Scientist: A phenylalanine sits in a loop beside a helix on the lysine N-acyltransferase MbtK from Kitasatospora. How does an antibody Fv fit around it?

The target sequence, possibly a single domain, is MLRTGWVYERAVDGFGTVRLRPVDPVADVDLIHAWVTEPRASFWGMGELSRSQVLGIYRHLDALPTHRAHLAYRDDTPVALFHTYEPADDRISACYPVEPGDVGIHLLLGPTPGAAETGFTSVLFPELLRHALTGHSRIVGEPDARNAKVLARLERTGFSLHHEILLPATTDPEFTQAEKLARLVFFTPDKLPASS

The starting design is VH: QVQLVESGGGSVQPGRSLRLSCEASGFHFDFHDMHWVRQPPGKGLEWVSSIDLEGIEKAYADSVKGRFTISRDNARNSLYLQMNSLRLEDTAFYYCAKANIDLVNGFPAMAYWGQGTLVTVSS VL: QSVLTQPPSASGTPGQRVTISCSGSSSDFGRLDIYWYQQLPGTAPKLLIYRNTNRPSGVPDRFSGSRSGTSASLAISGLRSEDEADYYCAAGGPRLSEGVVFGTGTKVTVL

Computed backbone of the complex, before any changes:
Amino acid sequence: MLRTGWVYERAVDGFGTVRLRPVDPVADVDLIHAWVTEPRASFWGMGELSRSQVLGIYRHLDALPTHRAHLAYRDDTPVALFHTYEPADDRISACYPVEPGDVGIHLLLGPTPGAAETGFTSVLFPELLRHALTGHSRIVGEPDARNAKVLARLERTGFSLHHEILLPATTDPEFTQAEKLARLVFFTPDKLPASS
Amino acid sequence: QVQLVESGGGSVQPGRSLRLSCEASGFHFDFHDMHWVRQPPGKGLEWVSSIDLEGIEKAYADSVKGRFTISRDNARNSLYLQMNSLRLEDTAFYYCAKANIDLVNGFPAMAYWGQGTLVTVSS
Amino acid sequence: QSVLTQPPSASGTPGQRVTISCSGSSSDFGRLDIYWYQQLPGTAPKLLIYRNTNRPSGVPDRFSGSRSGTSASLAISGLRSEDEADYYCAAGGPRLSEGVVFGTGTKVTVL
């Protein structure tokens, strides 16, 4: 609700309560910087950035009406960074025929405290996808074509893996992006696990 | 459109001070690291100083450390360079430059530059 | 101390290809992305190439950047009289404290 700041909240039996809130760039930058600079986050593309540069990125995203960044929680512990965006207003629109109801995503899992938990991502990821599909009809992904582990995870989750796309380099008054070779992927609501 | 307009240049004697300003418009000034770069007449580009978007982390070329101070006022969209104890070799055009936000690793491009202001240090 | 070395000059006739090298003096060069700037006479520098090979919007495709080992290159194909300018490569580390190093500069003359 508005007073709590949570935009998604769902208790998942045997797992805990999954919650999402918008990123607050200033309050969250230290956490985000620690996560994105870990070697396991190499495909996120921010591994060598300073705290200041990460703050600039999330301030920019916060200023865009077509992009949203959220922290995902399991109970009271932040566990993932989740972005959604409108493909029609992103460079991906040059690479495939965008449909009404498409929503783009990016996901970064936080570090595992202690021993790895079997099935953690298999429970968390569908909850994030469920949130992204609120008000949308299809999810679009653009993982780095070299990221075999993420591609395999997406396929097991129910994503359809399509052809490679070349996201163009762009420069605008505030933002610079290098060219990226990505794999086009889609997810539709019929692939969500039964929830109720 | 991005605009960066430097001012405050002029002629001064060695040992004196000048303060340069750069007025920014056409972008969210407080989202970006900013830089000063100088160019002695007829010579190459030399990085002088950088400041982060919050004005907390600052860096200086060795040739200016202890004499120059970079600062910014995000409420006024302004970048400053206080130049003390000026020397003959500080004579140059001084440019302010804006880094773009870059999602990928490495040095952010200085994508936009002002037109420069001339500082002349002479007896 | 990192130094980016460029030839002091290069020249060609209209329509020719001119290549400008940029070489780092230290092992750190291999880890850094290279940027290129064009400075027309009497003007401020303009970003020409970022992150080794990418062109900003509005930069003609006859300008291309490349990277091999510890060297980077800017190529100008189809040389035109308006390309007569000074060209600088640049690199810097991800932290502000590492600063920015500009190359020594190359004056391109169109004959």
């Amino acid at each position: 609700m508005l007073r709590t700041g949570w935009v998604y909240e769902r208790a998942v039996d045997g797992f805990g309560t999954v919650r999402l809130r918008p990123v607050d760039p200033v309050a969250d930058v230290d956490l985000i910087h620690a996560w994105v600079t870990e070697p396991r986050a190499s495909f996120w593309g921010m591994g060598e950035l300073s705290r200041s540069q990460v703050l600039g990125i999330y301030r920019h995203l916060d200023a865009l009406p077509t992009h949203r960044a959220h922290l995902a929680y399991r109970d009271d512990t932040p566990v993932a960074l989740f972005h959604t965006y409108e493909p029609a207003d992103d460079r991906i629109s040059a690479c495939y025929p965008v449909e009404p109801g498409d929503v783009g995503i990016h996901l970064l899992l936080g570090p595992t405290p202690g021993a790895a938990e079997t099935g953690f991502t298999s429970v968390l990821f569908p909850e994030l996808l469920r949130h992204a599909l609120t008000g949308h009809s299809r999810i679009v992904g653009e993982p780095d074509a070299r990221n075999a582990k993420v591609l395999a995870r997406l396929e097991r989750t129910g994503f359809s893996l399509h052809h490679e796309i070349l996201l163009p380099a762009t420069t605008d008054p505030e933002f610079t992006q290098a060219e990226k070779l990505a794999r086009l992927v889609f997810f539709t609501p019929d692939k969500l696990p039964a929830s109720s | 459109q991005v605009q960066l307009v430097e001012s405050g240049g002029g002629s001064v004697q060695p040992g004196r001070s000048l303060r340069l300003s750069c007025e920014a418009s056409g972008f969210h000034f407080d989202f970006h690291d900013m830089h000063w770069v100088r160019q002695p007449p007829g010579k190459g580009l030399e990085w002088v100083s950088s400041i982060d978007l919050e004005g907390i982390e600052k860096a200086y070329a060795d040739s200016v450390k202890g004499r120059f101070t970079i600062s910014r006022d995000n409420a006024r969209n302004s970048l400053y360079l206080q130049m003390n104890s000026l020397r003959l070799e500080d004579t140059a055009f001084y440019y302010c430059a804006k880094a773009n936000i870059d999602l990928v690793n490495g040095f952010p491009a200085m994508a936009y530059w002002g037109q420069g202001t001339l500082v002349t240090v002479s007896s | 101390q990192s130094v980016l070395t460029q030839p002091p000059s290069a020249s060609g006739t209209p329509g020719q290809r001119v290549t400008i090298s940029c070489s780092g003096s230290s092992s750190d060069f291999g880890r850094l992305d290279i940027y290129w700037y064009q400075q027309l006479p009497g003007t401020a520098p303009k970003l020409l190439i970022y992150r080794n090979t990418n062109r900003p919007s509005g930069v003609p495709d006859r300008f291309s950047g490349s990277r091999s080992g510890t060297s980077a290159s800017l190529a100008i194909s189809g040389l035109r009289s308006e390309d007569e300018a000074d060209y600088y490569c640049a690199a810097g580390g991800p932290r502000l404290s590492e600063g920015v190093v500009f190359g020594t500069g190359t004056k391109v003359t169109v004959l």

Colleague: That is F175, covered by the heavy CDR-H3 loop. Every structure and outcome here is a computational estimate, with nothing measured. Numbering is sequential along each chain; binder residues are marked heavy or light, and the rest are the target's.

Scientist: What does heavy I101K + light Y50T + light R51I do?

Colleague: It ranks far lower than the start, which remains our template, the best design so far. No reliable pose emerges. Heavy I101 lay against I57 and F175, so burying a charge there may be costly, but light Y50's hydrogen bonds to the target backbone are also at stake.

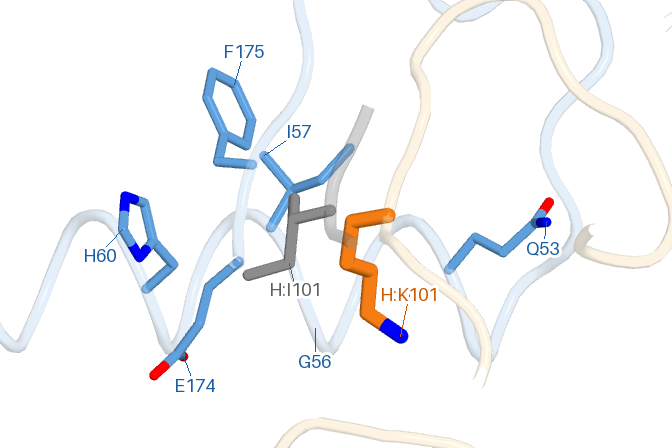
Heavy I101K near I57, H60 and F175, with old side chains gray, new ones orange and target residues blue. Here and below, any dashes link polar atoms that lie close in one sampled model; only those that persist from model to model count as bonds in the text.

Scientist: And heavy V104N?

Colleague: It is predicted to strengthen binding and becomes the template. Valine only grazed G45 and A178, whereas asparagine rests on A178 and hydrogen-bonds to its backbone. A polar amide seems to suit this exposed backbone.

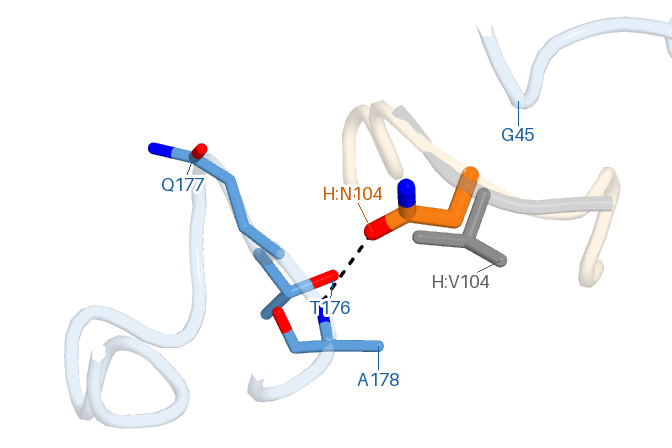
Heavy V104N beside G45, Q177 and A178.

Scientist: How about heavy L53F + heavy E54K + light R55Y?

Colleague: The variant is far inferior by the score, with no dependable pose. Heavy E54 formed a salt bridge with R51, which lysine might repel. The two new rings could also contribute.

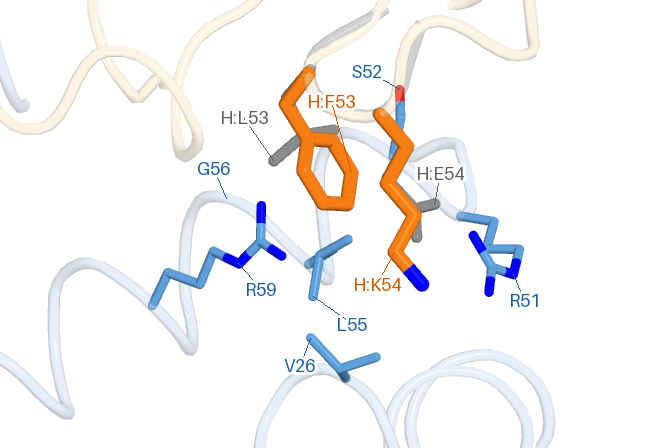
Heavy L53F + heavy E54K, overlaid on the template's pose, near R51, S52 and L55.

Scientist: What happens with heavy L53V + heavy I101L + heavy L103F?

Colleague: The modelled interaction gets stronger, and all three substitutions carry forward. Heavy V53 keeps S52 and L55, leaves R59 and adds a backbone hydrogen bond to S52. Heavy L101 retains the isoleucine's contacts and adds a bond to T176, while heavy F103 lies against M46, F175 and Q177. Hydrophobic fit may improve, though no single substitution can take the credit.

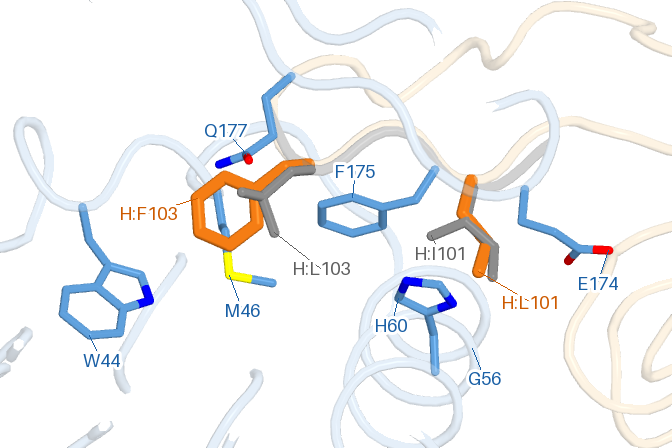
Heavy I101L + heavy L103F among M46, H60 and F175.

Scientist: And heavy F31H + heavy G106P + light R95G?

Colleague: That ranks lower. Histidine keeps R59 and H60 but loses the phenylalanine's contact with A63. Proline adds packing on E48 and L49, though it may constrain the loop. Light position 95 has no stable contact either way.

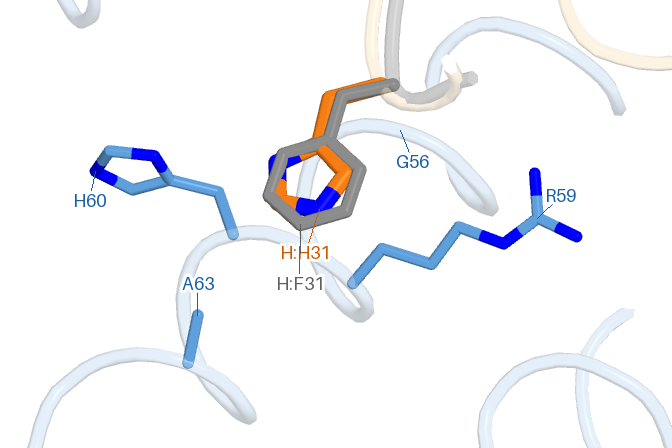
Heavy F31H against R59, H60 and A63.

Scientist: What of heavy E54A + heavy F103N + heavy N105Y?

Colleague: The predicted effect is strongly negative. Alanine gives up the R51 salt bridge and L55 contact. Asparagine loses Q177 and shifts its backbone pairing from T176 to M46, while tyrosine still only brushes L49. Both the lost charge pair and the lost ring are plausible causes.

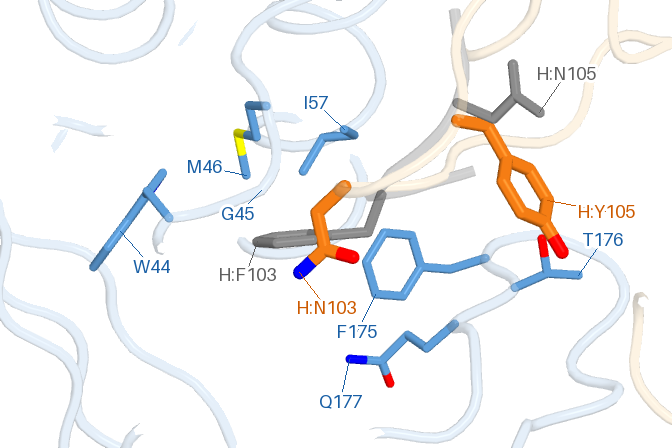
Heavy F103N + heavy N105Y near M46, F175 and T176.

Scientist: Take heavy D30N + heavy N100Q + heavy Y112R + light N54V.

Colleague: This is superior by the score and becomes the template. The substituted residues explain little: heavy N30 keeps the backbone bond to R59, heavy Q100 loses a bond to T176, heavy R112 gives up packing on P173, and light V54 skims the target loop. The gain may be indirect, since heavy K98 now forms a salt bridge with E174, light R51 reaches A178, and light S57 pairs with the T171 backbone.

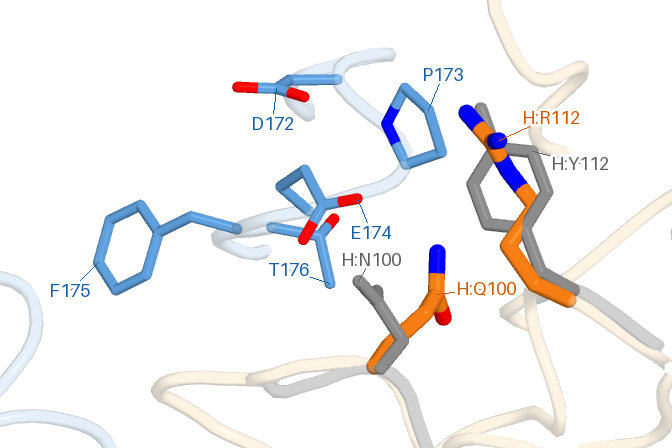
Heavy N100Q + heavy Y112R beside P173, E174 and T176.

Scientist: How does heavy F31Y + heavy D102S + light R51L + light V54L fare?

Colleague: It is predicted to weaken binding. Tyrosine loses A63, as histidine did, hinting that this spot prefers a nonpolar ring. Serine trades T176 for L49, and light L51 loses Q177. Light L54 gains A169, evidently without compensating.

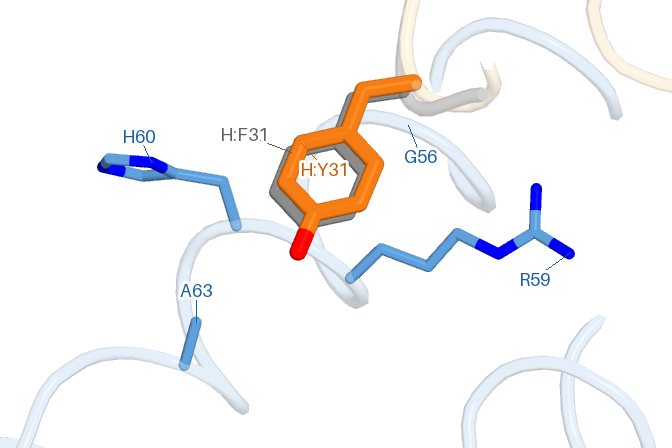
Heavy F31Y near R59, H60 and A63.

Scientist: And heavy R112K?

Colleague: It ranks about the same, so the template stands. Arginine only grazed E174 and lysine makes no lasting contact, so probably little was at stake.

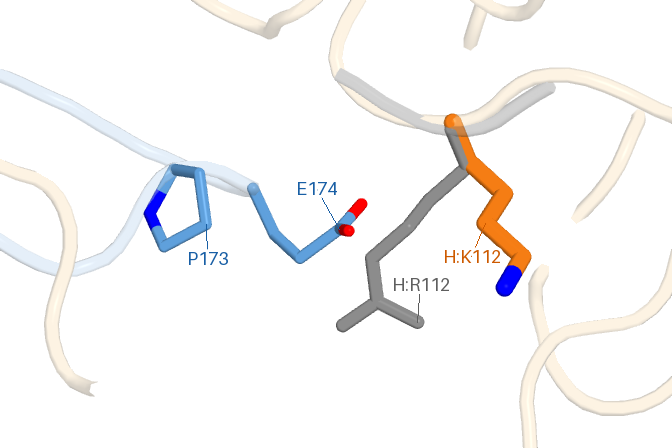
Heavy R112K near P173 and E174.

Scientist: What about heavy D52W + heavy L101I + heavy F103I?

Colleague: The modelled interaction gets much weaker, and the contacts hardly explain it. Tryptophan still touches S52, heavy I101 swaps G56 for I57, and heavy I103 keeps the same partners. Isoleucine served at heavy 101 earlier, so I suspect the bulky tryptophan or the missing phenylalanine ring.

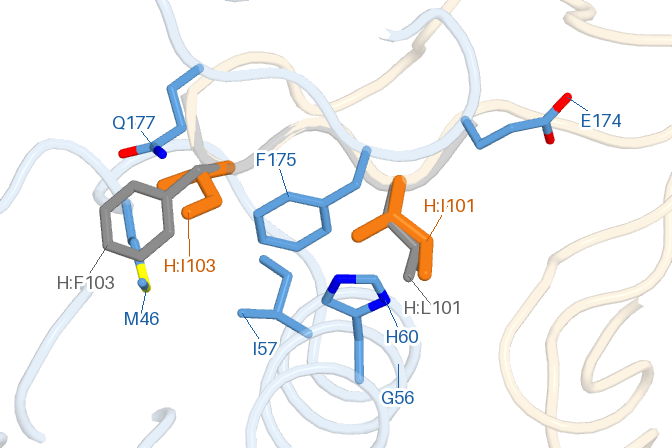
Heavy F103I + heavy L101I among M46, I57 and F175.

Scientist: And heavy F31Y + heavy L101W + heavy P108V?

Colleague: That is far inferior by the score. The pose moves, and the salt bridge from heavy K98 to E174 breaks. Heavy W101 loses G56, H60 and the backbone bond to E174, suggesting it is too large for leucine's place. Tyrosine again misses A63, and valine makes only a glancing contact.

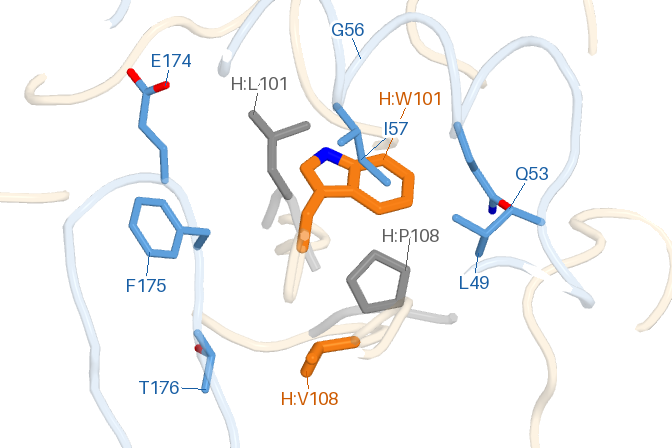
Heavy L101W + heavy P108V near G56, I57 and F175.

Scientist: What comes of heavy V53E + heavy K98W + heavy N105I + heavy R112S?

Colleague: It ranks far lower, with no trustworthy pose to inspect. Glutamate puts a charge where valine met L55, and tryptophan cannot form a salt bridge with E174. The other two positions had only marginal contacts, making them less obvious suspects.

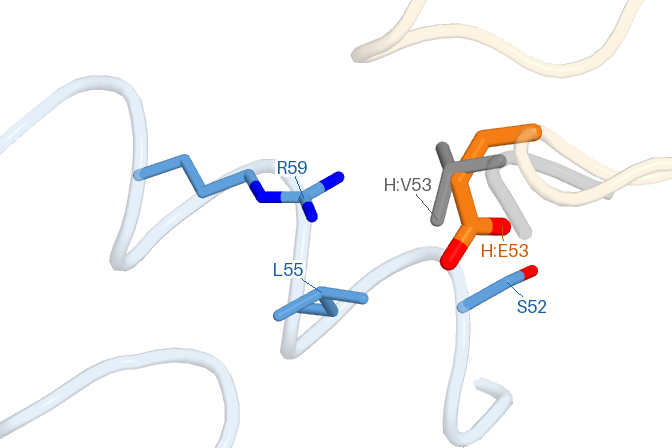
Heavy V53E by S52, L55 and R59.

Scientist: And heavy E54R?

Colleague: The predicted effect is large and negative. Arginine still touches L55, but the salt bridge to R51 gives way to two neighbouring positive charges. As a lone substitution, it supports the value of an acid here.

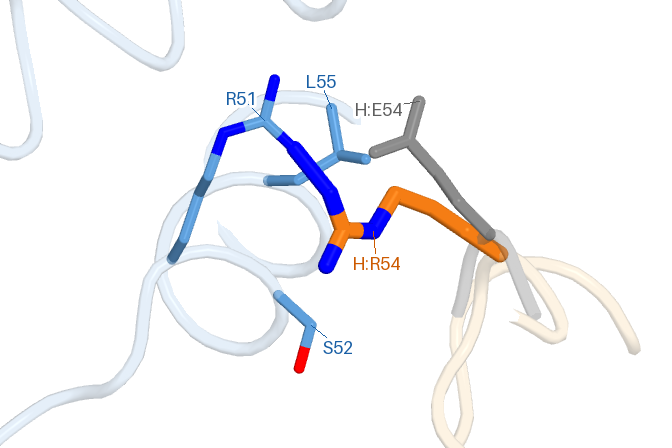
Heavy E54R next to R51 and L55.

Scientist: How about heavy N104L?

Colleague: It is predicted to weaken binding greatly. In the template, asparagine hydrogen-bonds to the backbones of G45 and A178; leucine merely rests on G45. Together with valine's earlier showing, this suggests polar bonding matters more here than hydrophobic bulk.

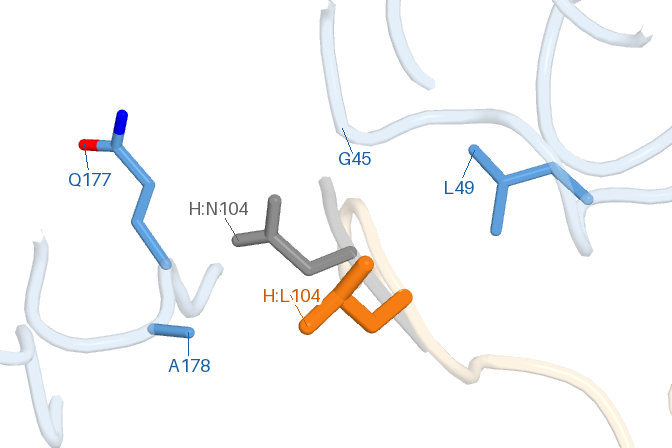
Heavy N104L near G45 and A178.

Scientist: So which design is best overall?

Colleague: The current template ranks far higher than the start, and its predicted interface is confident. It carries heavy D30N + L53V + N100Q + I101L + L103F + V104N + Y112R, plus light N54V.

Its sequence is VH: QVQLVESGGGSVQPGRSLRLSCEASGFHFNFHDMHWVRQPPGKGLEWVSSIDVEGIEKAYADSVKGRFTISRDNARNSLYLQMNSLRLEDTAFYYCAKAQLDFNNGFPAMARWGQGTLVTVSS VL: QSVLTQPPSASGTPGQRVTISCSGSSSDFGRLDIYWYQQLPGTAPKLLIYRNTVRPSGVPDRFSGSRSGTSASLAISGLRSEDEADYYCAAGGPRLSEGVVFGTGTKVTVL

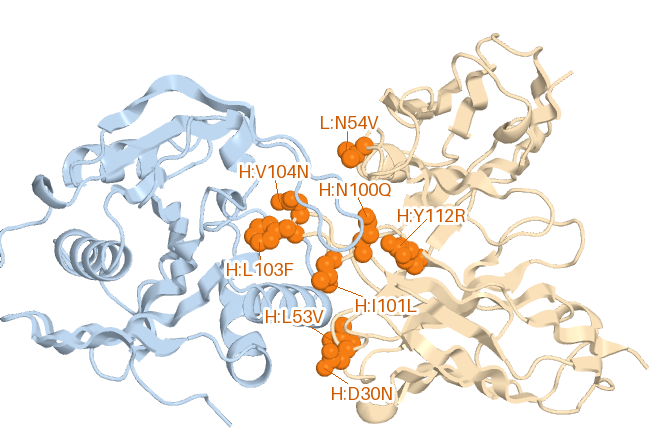
The final complex, with the target pale blue, the binder pale orange and side chains that differ from the start as orange spheres.

Scientist: What does this target want from a binder?

Colleague: The predictions favor hydrophobic residues around F175: leucine at heavy 101 and phenylalanine at heavy 103, their backbones paired with the target loop. Along the helix, they favor phenylalanine at heavy 31 and valine at heavy 53. Heavy K98 complements E174, while light Y50, R51 and S57 hold the loop's flanks.

The clearest evidence, from single substitutions, supports asparagine at heavy 104 and glutamate at heavy 54. The predictions disfavor an aliphatic side chain at the former and a positive charge at the latter. Less certainly, since these came in combinations, they disfavor a charged or oversized residue at heavy 101 and a more polar ring at heavy 31.